# Designing an antibody Fv against ThiS

The target is the sulfur carrier protein ThiS from Paraglaciecola: MLMLDIYINQQKLAVKNGSNLQHAVEQYLSEYESIELANVALVVNQNIIPRSYWQSRLCRNQERFEIFSAVAGG

The starting Fv, with heavy (H:) and light (L:) chains each numbered sequentially: VH: EVKLEESGGGLVQAGGSMKLSCVASGFNFRLVGFNWVRQSPEKGLEWVAEIERKSYNYATHYAESVKGRFSISRDDSRSTVYLQMNNLRAEDTGIYYCTRGGLMPLIPFEYWGQGTSVTVSS VL: DIVLTQSPASLAVSPGQRATISCRPSESLYDGGYNYLNWFQQKPGQPPKLLIYAASNRASGVPARFTGSGSGTDFSLNIHPMEEDDIAMYFCQQNKDDSETFGGGTKLEIK

Backbone model:
Amino acid sequence: MLMLDIYINQQKLAVKNGSNLQHAVEQYLSEYESIELANVALVVNQNIIPRSYWQSRLCRNQERFEIFSAVAGG
Amino acid sequence: EVKLEESGGGLVQAGGSMKLSCVASGFNFRLVGFNWVRQSPEKGLEWVAEIERKSYNYATHYAESVKGRFSISRDDSRSTVYLQMNNLRAEDTGIYYCTRGGLMPLIPFEYWGQGTSVTVSS
Amino acid sequence: DIVLTQSPASLAVSPGQRATISCRPSESLYDGGYNYLNWFQQKPGQPPKLLIYAASNRASGVPARFTGSGSGTDFSLNIHPMEEDDIAMYFCQQNKDDSETFGGGTKLEIK
């Protein structure tokens, strides 16, 4: 299988098989010129996925994520 | 609006070199990979080279017809993609387009520049 | 490289009628429920424009009269009803492998 289907904020993305979560977040954010990768949080099943795991955790087919802009609370 | 603007084309003698540039705006440049595609009457549309973004280690790929002669690169701080073309041949003559893929969904050549013309004389 | 054979090389269609363009890859473009075949339109003096991706999905802003179909080794682009604005070259393109090859093109004209 060359491509996987995942969902970010209910939008379907086709990502290359073997893509990690950082790849998927980057693909989603590429169309949003003003949103910096450093300012977003990634959530699966109501749990924040720590950024330190993004480059090692592979996407799974049909997996659903939410991305929130973590605008500086300060 | 996605904007890609090529420059640097012109007339060059066979065996010569030329460097093309593509300045991009309207999207997050650092998060997108880029391609060069060329077009000639003899060969039609032909993919030339690809460069990936930083998270894919800036990986590059080349069409067999240009391997060892062409080098694609990018400068993320200037939002610019380059194509260094060496040892040019008559068959390299054509219009060179800078392209980026669509990422929702993933489409390899969704956005195209206007192209820059390259003519290789013998 | 995957070779894409387009037919016909050129085609004239009366306004309101149906234009059909064929693309036949040298090997299957199907994998995992996805057909890695795209269609592009190119008008004189312009870069190519994406019409159809994944065999049958219209790109944003593409009119419903453009329909892609087929699977594996046999794909078609259908234009119905034909309009004068549709005079262009049409190319299929594959993204199943790294060669990312294009078809030779089909010139579409008004009859």
């Amino acid at each position: 299988m060359l491509m996987l289907d995942i969902y970010i904020n209910q939008q379907k993305l086709a990502v290359k098989n073997g893509s990690n979560l950082q790849h998927a977040v980057e693909q989603y954010l590429s169309e949003y010129e003003s949103i910096e990768l450093a300012n977003v949080a990634l959530v699966v099943n109501q749990n924040i996925i720590p950024r330190s795991y993004w480059q090692s955790r592979l996407c799974r087919n049909q997996e659903r994520f939410e991305i929130f802009s973590a605008v500086a609370g300060g | 609006e996605v904007k890609l603007e090529e420059s640097g084309g012109g007339l060059v003698q066979a065996g010569g070199s030329m460097k093309l540039s593509c300045v991009a705006s309207g999207f997050n440049f650092r998060l997108v990979g880029f391609n060069w595609v060329r077009q000639s009457p003899e060969k039609g549309l032909e993919w030339v080279a690809e460069i990936e973004r930083k998270s894919y280690n800036y990986a590059t790929h080349y069409a067999e017809s240009v391997k060892g002669r062409f080098s694609i690169s990018r400068d993320d701080s200037r939002s610019t993609v380059y194509l260094q073309m060496n040892n040019l041949r008559a068959e390299d003559t054509g219009i060179y387009y800078c392209t980026r893929g669509g990422l929702m969904p993933l489409i390899p050549f969704e956005y195209w520049g206007q192209g820059t013309s390259v003519t290789v004389s013998s | 490289d995957i070779v894409l054979t387009q037919s016909p090389a050129s085609l004239a269609v009366s306004p309101g009628q149906r234009a059909t363009i064929s693309c036949r890859p040298s090997e299957s473009l199907y994998d995992g429920g996805y057909n890695y075949l795209n269609w592009f339109q190119q008008k004189p003096g312009q870069p190519p424009k994406l019409l159809i991706y994944a065999a049958s999905n219209r790109a944003s802003g593409v009119p419903a009269r453009f329909t892609g179909s087929g699977s594996g080794t046999d794909f078609s682009l259908n234009i119905h009803p034909m309009e004068e604005d549709d005079i262009a070259m049409y190319f299929c393109q594959q993204n199943k492998d790294d060669s990312e090859t294009f078809g030779g093109g089909t010139k579409l004209e008004i009859k």

All structures and outcomes here are computational predictions, not laboratory measurements.

## Candidate 1

The short version for H:Ser55→Glu + H:Leu106→Ile: much worse predicted binding. In the starting design, H:Ser55 hydrogen-bonds to target His23 and Glu26, while H:Leu106 rests against target Met3. The candidate has no reliable bound structure. Repulsion between the new glutamate and target Glu26 is plausible, but either mutation could be responsible. The starting design remains the running best.

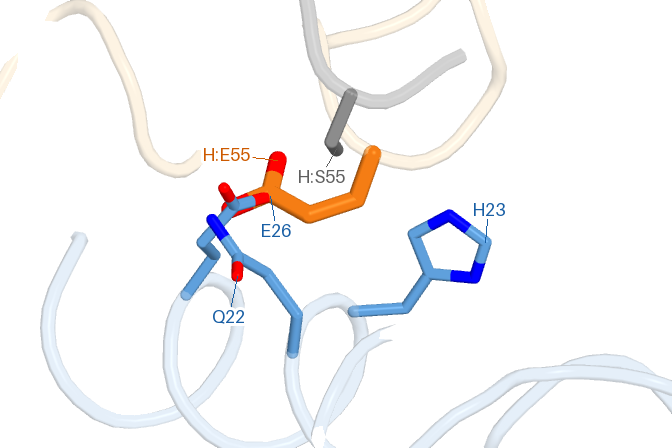
H:Ser55→Glu overlaid on the earlier pose near target Gln22, His23 and Glu26, with the old side chain gray, the new orange and the target blue. The close-ups each come from a single predicted structure, whose polar contacts are dashed; the description keeps to bonds found in a majority of the models.

## Candidate 2

The H:Phe27→Trp + H:Glu52→Pro variant should bind about as well as the running best, according to the prediction. Tryptophan covers target Ser30 through Glu33, a loop that phenylalanine only grazes. However, proline loses the salt bridge to target Lys16, and H:Arg100 loses its bridge to target Glu31. Gains and losses may cancel, and neither mutation is kept.

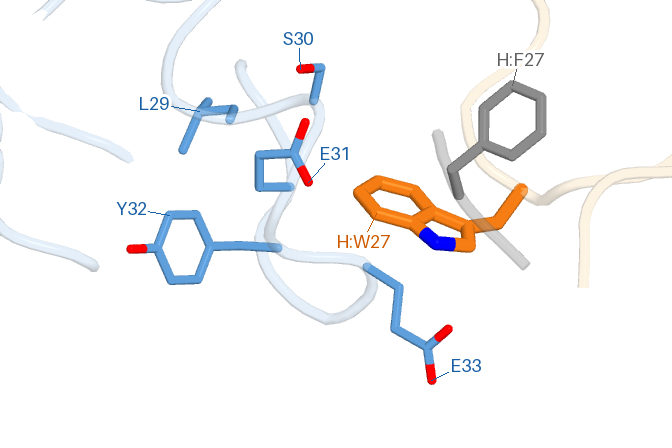
H:Phe27→Trp beside target Leu29 through Glu33.

## Candidate 3

In the H:Arg100→Leu + H:Leu103→Phe variant, the predicted interaction is greatly weakened. Leucine cannot replace arginine's salt bridge to target Glu31, and phenylalanine adds bulk where H:Leu103 meets target Gln27. Either could hurt, though the modelled complex is too uncertain to say which. Both are dropped.

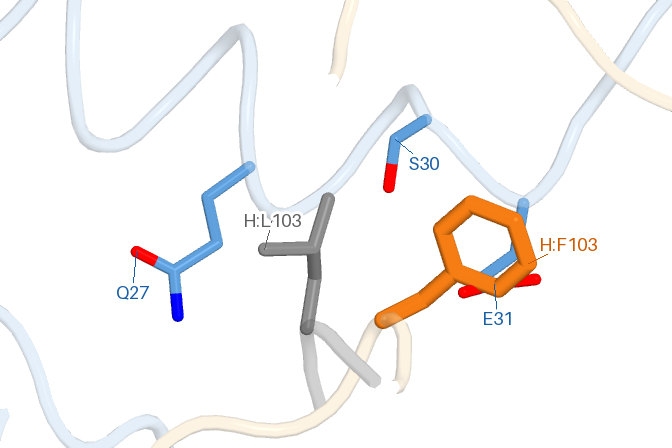
H:Leu103→Phe overlaid on the earlier pose near target Gln27, Ser30 and Glu31.

## Candidate 4

With H:Leu31→Ile + H:Leu103→Phe + H:Leu106→Val, the complex is expected to form less readily. H:Leu31 normally lies against target Glu26, Leu29 and Ser30, while the other two leucines meet target Gln27 and Met3. No dependable structure emerges, but since all three replacements are hydrophobic, shape probably matters. The running best stands.

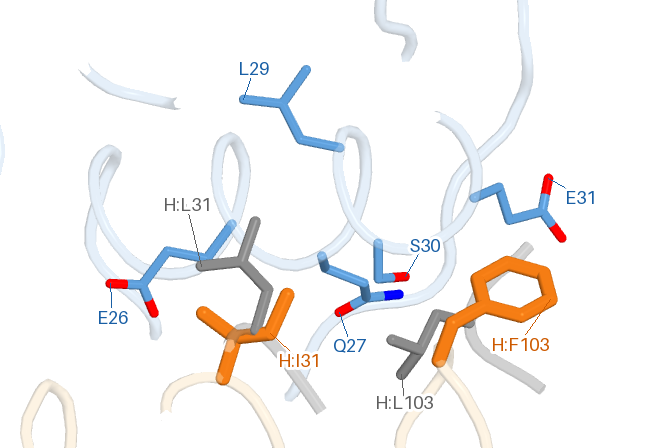
H:Leu103→Phe and H:Leu31→Ile near target Glu26, Gln27, Leu29 and Ser30.

## Candidate 5

The short version for H:Phe27→Tyr + H:Leu31→Ile + L:Asp31→Trp: worse predicted binding. L:Asp31 touches target Met1 and hydrogen-bonds to the backbone of target Leu2, a role that may not suit bulky tryptophan. Isoleucine again appears in a losing combination, but the binder's placement is uncertain and no mutation is isolated. None is retained.

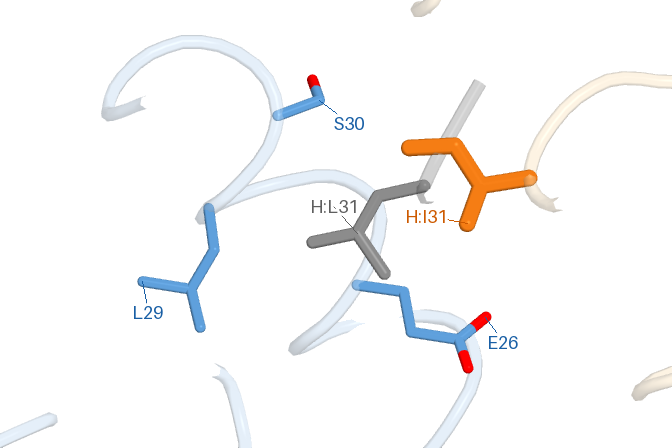
H:Leu31→Ile beside target Glu26, Leu29 and Ser30.

## Candidate 6

The H:Val32→Leu + H:Tyr56→His variant is expected to bind less tightly than the running best. H:Val32 only brushes target Ser30, whereas H:Tyr56 leans on target His23 and hydrogen-bonds to target Ser19. Without a trustworthy structure for the candidate, the cause remains open. It is set aside.

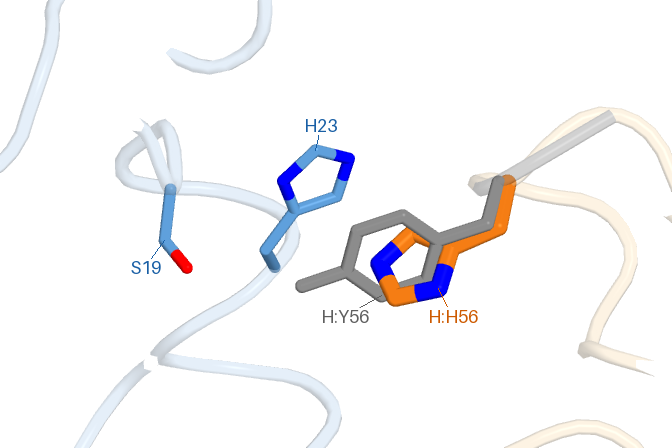
H:Tyr56→His beside target Ser19 and His23.

## Candidate 7

In the H:Tyr56→Val + H:Leu106→Phe variant, the predicted interaction is roughly preserved. Valine gives up the hydrogen bond to target Ser19 and scarcely reaches target His23, while phenylalanine maintains contact with target Met3. The tyrosine therefore seems dispensable, at least in this pairing. The running best is unchanged.

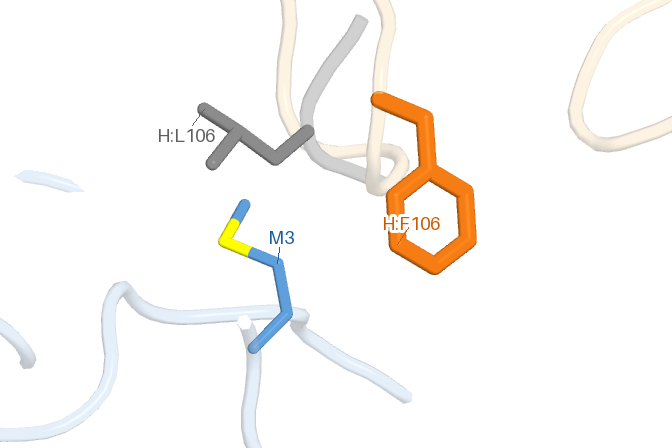
H:Leu106→Phe beside target Met3, with the old binder overlaid on the new pose.

## Candidate 8

With H:Leu103→Tyr + L:Gly32→Asn, the complex is predicted to form more readily. In CDR-H3, tyrosine keeps the backbone hydrogen bond to target Gln27 and now lies against target Leu13 and Glu31. A ring with a polar tip may suit these mixed hydrophobic and charged neighbours. In CDR-L1, asparagine makes fuller contact with target Met1 than glycine does. Either could supply the gain, and both enter the running best.

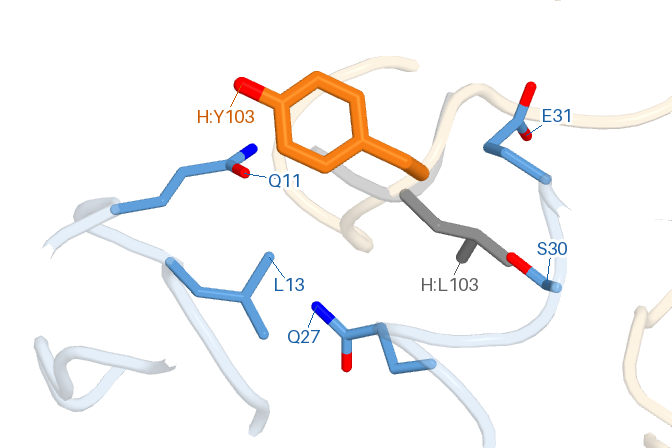
H:Leu103→Tyr among target Leu13, Gln27 and Glu31.

## Candidate 9

The short version for L:Tyr34→Gln + L:Tyr36→Asp: worse predicted binding. These CDR-L1 tyrosines together cover target Leu2, Met3 and Asp5, with L:Tyr34 hydrogen-bonding to the aspartate. Neither smaller, polar replacement holds a consistent contact, suggesting that the grip on the target's N-terminal segment matters. The tyrosines stay.

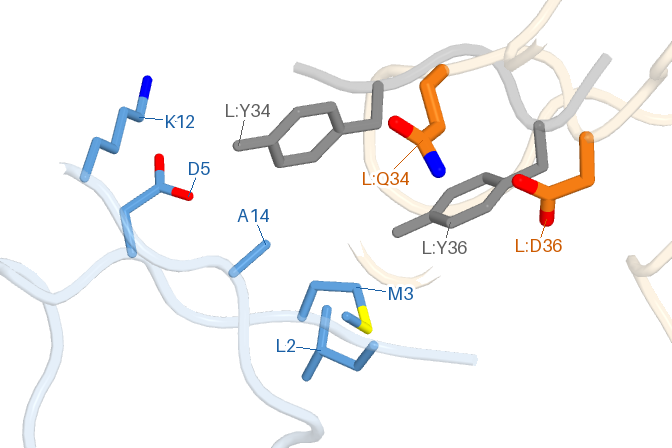
L:Tyr34→Gln and L:Tyr36→Asp near target Leu2, Met3 and Asp5.

## Candidate 10

The H:Leu31→Asn + H:Tyr103→His + L:Tyr34→Arg variant is expected to bind about as well as the running best. Asparagine loses the hydrophobic contact with target Leu29. Histidine, another polar ring, preserves contacts with target Leu13, Gln27 and Glu31, and arginine turns the hydrogen bond to target Asp5 into a salt bridge. These exchanges appear to balance, and none is adopted.

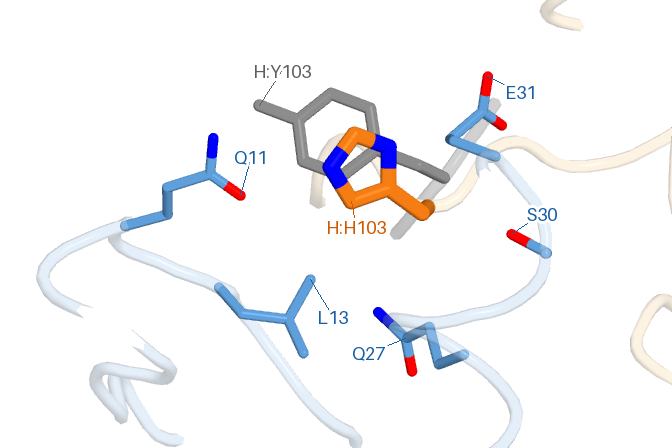
H:Tyr103→His among target Leu13, Gln27 and Glu31.

## Candidate 11

In the H:Ser55→Ile + H:Arg100→Val + L:Tyr34→Val variant, the predicted interaction is sharply weakened. The original side chains make polar contacts with target Glu26, Glu31 and Asp5, respectively. No reliable arrangement emerges, perhaps because hydrocarbon side chains offer those carboxylates neither hydrogen bonds nor opposite charge. All three mutations are discarded.

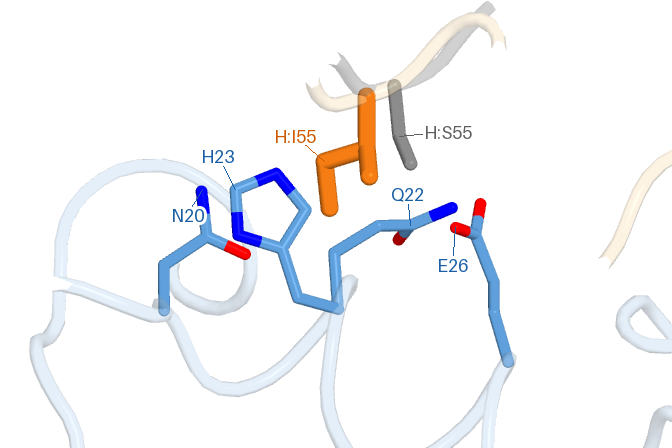
H:Ser55→Ile overlaid on the earlier pose near target Gln22, His23 and Glu26.

## Candidate 12

With H:Tyr103→Phe + H:Tyr111→Ala, the complex is expected to form far less readily. Phenylalanine removes the hydroxyl from a ring beside target Glu31. H:Tyr111 hardly meets that glutamate, but might support the shape of CDR-H3. The bound structure is too uncertain to separate these explanations, and both tyrosines remain.

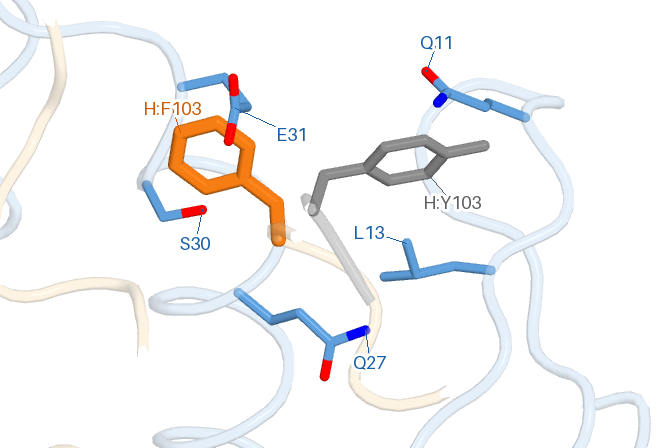
H:Tyr103→Phe overlaid on the earlier pose near target Leu13, Gln27 and Glu31.

## Candidate 13

The short version for H:Leu31→Phe + L:Tyr34→Lys: better predicted binding. In CDR-H1, phenylalanine retains contact with target Glu26, Leu29 and Ser30 and also reaches target Leu37, plausibly covering a hydrophobic patch more fully. Nearby, H:Gly26 and H:Asn28 gain hydrogen bonds to target Glu33 and Tyr32, respectively. Lysine trades tyrosine's packing for a salt bridge to target Asp5. The pair shares the credit and joins the running best.

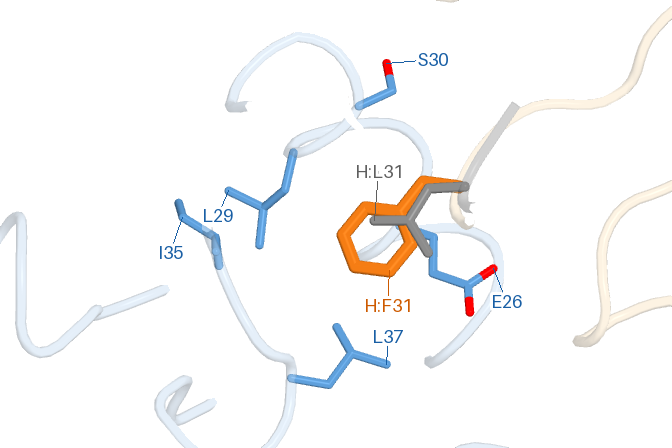
H:Leu31→Phe among target Glu26, Leu29, Ser30 and Leu37.

## Candidate 14

The H:Asn28→Arg + L:Tyr36→Pro variant is predicted to bind far less tightly than the running best. Arginine gains a salt bridge to target Glu36 but loses the backbone pairing with target Ser30. Proline abandons target Leu2 and Met3 and may distort CDR-L1. The extra charge pair apparently cannot offset these costs, and the candidate is dropped.

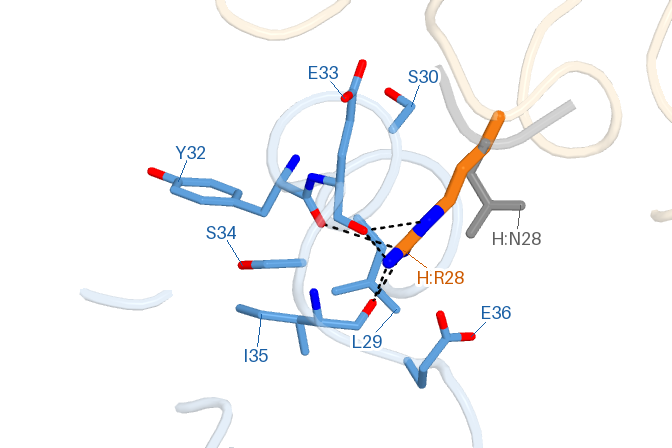
H:Asn28→Arg beside target Ser30 and Tyr32 through Glu36.

## Candidate 15

In the H:Phe31→Leu + H:Val32→Tyr + H:Tyr56→Thr variant, the predicted interaction is greatly weakened. The mutations remove rings that meet target Leu37 and His23, and introduce one near target Ser30. Lost packing or crowding could contribute, but there is no dependable structure to check. The running best holds.

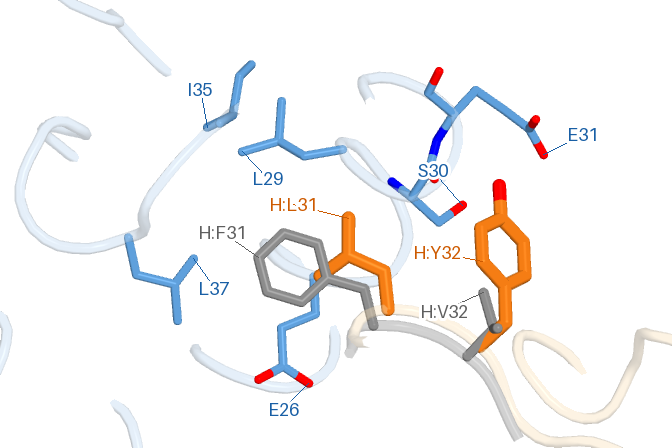
H:Phe31→Leu and H:Val32→Tyr overlaid on the earlier pose near target Leu29, Ser30 and Leu37.

## Candidate 16

With H:Arg100→Asn + H:Tyr103→Ser, the complex is expected to form less readily. Short, neutral asparagine loses the salt bridge to target Glu31 and finds no lasting substitute. Serine hydrogen-bonds to target Ala14 and Gln27, yet this seems insufficient to replace the charge and the ring. Neither mutation is kept.

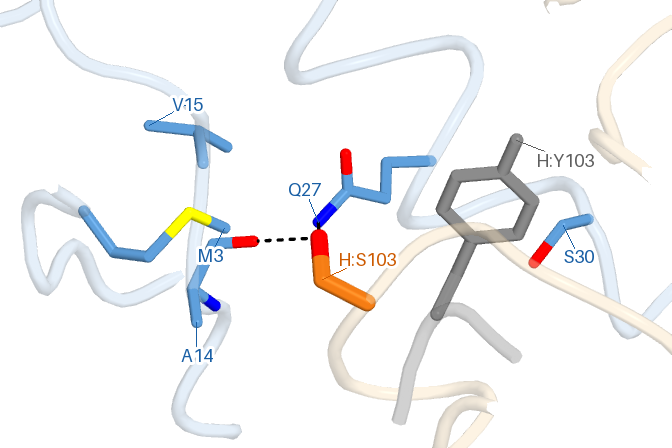
H:Tyr103→Ser near target Ala14, Val15 and Gln27.

## Candidate 17

The short version for H:Met104→Trp + L:Lys96→Leu: little or no change in predicted binding. Tryptophan adds target Lys12 to the existing contacts with target Gln11 and Leu13. Meanwhile, CDR-L3 loses its backbone hydrogen bonds to target Met1, and leucine only skims target Leu2. The effects may offset each other, and the running best stands.

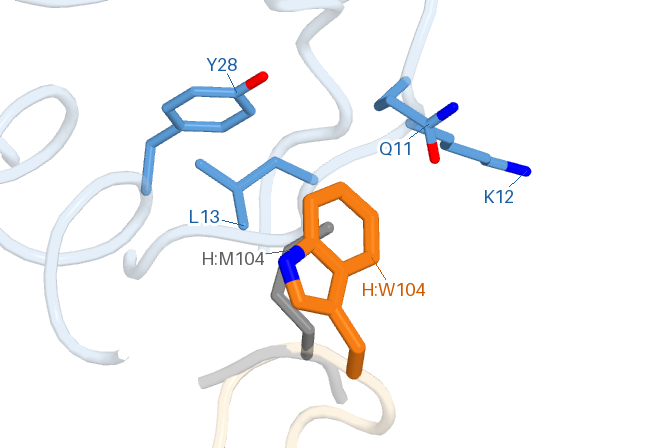
H:Met104→Trp beside target Gln11, Lys12, Leu13 and Tyr28.

## Candidate 18

The H:Arg30→Lys + H:Leu106→Ile + L:Lys34→Tyr variant is expected to bind more tightly than the running best. H:Lys30 preserves the salt bridge to target Glu36, and isoleucine stays against target Met3. The restored tyrosine covers that methionine too and hydrogen-bonds to target Asp5, while CDR-H3 regains contacts with target Leu13 and Ala14. Improved packing along these strands may explain the gain, although no mutation is isolated. All three are carried forward.

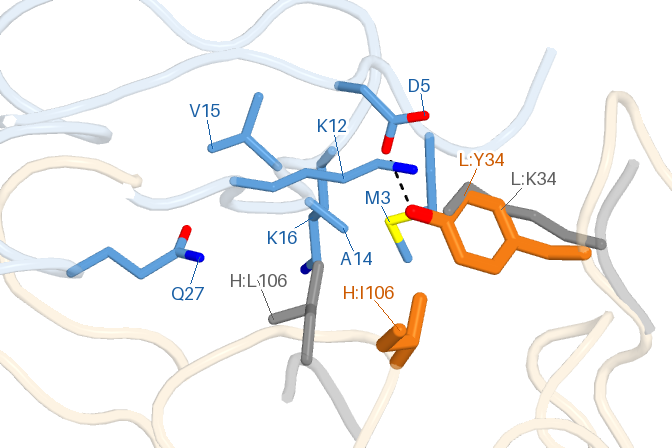
H:Leu106→Ile and L:Lys34→Tyr near target Met3, Asp5 and Val15.

## The final design

Candidate 18 is the overall best, with much better predicted binding than the start. Its net mutations are H:Arg30→Lys + H:Leu31→Phe + H:Leu103→Tyr + H:Leu106→Ile + L:Gly32→Asn.

Its sequence is: VH: EVKLEESGGGLVQAGGSMKLSCVASGFNFKFVGFNWVRQSPEKGLEWVAEIERKSYNYATHYAESVKGRFSISRDDSRSTVYLQMNNLRAEDTGIYYCTRGGYMPIIPFEYWGQGTSVTVSS VL: DIVLTQSPASLAVSPGQRATISCRPSESLYDNGYNYLNWFQQKPGQPPKLLIYAASNRASGVPARFTGSGSGTDFSLNIHPMEEDDIAMYFCQQNKDDSETFGGGTKLEIK

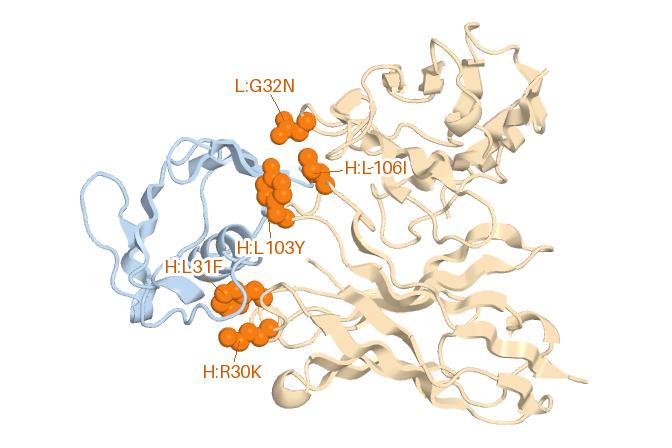
The final complex, with the target pale blue, the binder pale orange and side chains that differ from the start as orange spheres.

## What this target wants

The predictions favor polar partners for the target's charges: H:Arg100 for Glu31, H:Arg53 and H:Ser55 for Glu26, a basic residue at H:30 for Glu36, and H:Glu52 for Lys16. Target Asp5 accepts tyrosine, lysine or arginine at L:34, and H:Asn28 hydrogen-bonds along the target's loop backbone.

They also favor rings matched to their surroundings: phenylalanine at H:31 against target Leu29 and Leu37, a polar aromatic at H:103 between target Leu13 and Gln27, and L:Tyr36 over target Leu2 and Met3. Hydrophobic side chains at H:104 and H:106 complete the packing on the target's strands.

Because mutations always come in groups, the cautions are patterns rather than proofs. Every candidate that replaces H:Arg100, H:Ser55 or L:Tyr36 fares worse, as does every one with phenylalanine at H:103 or isoleucine at H:31. The predictions favor avoiding those mutations and extending the packing around an intact polar network.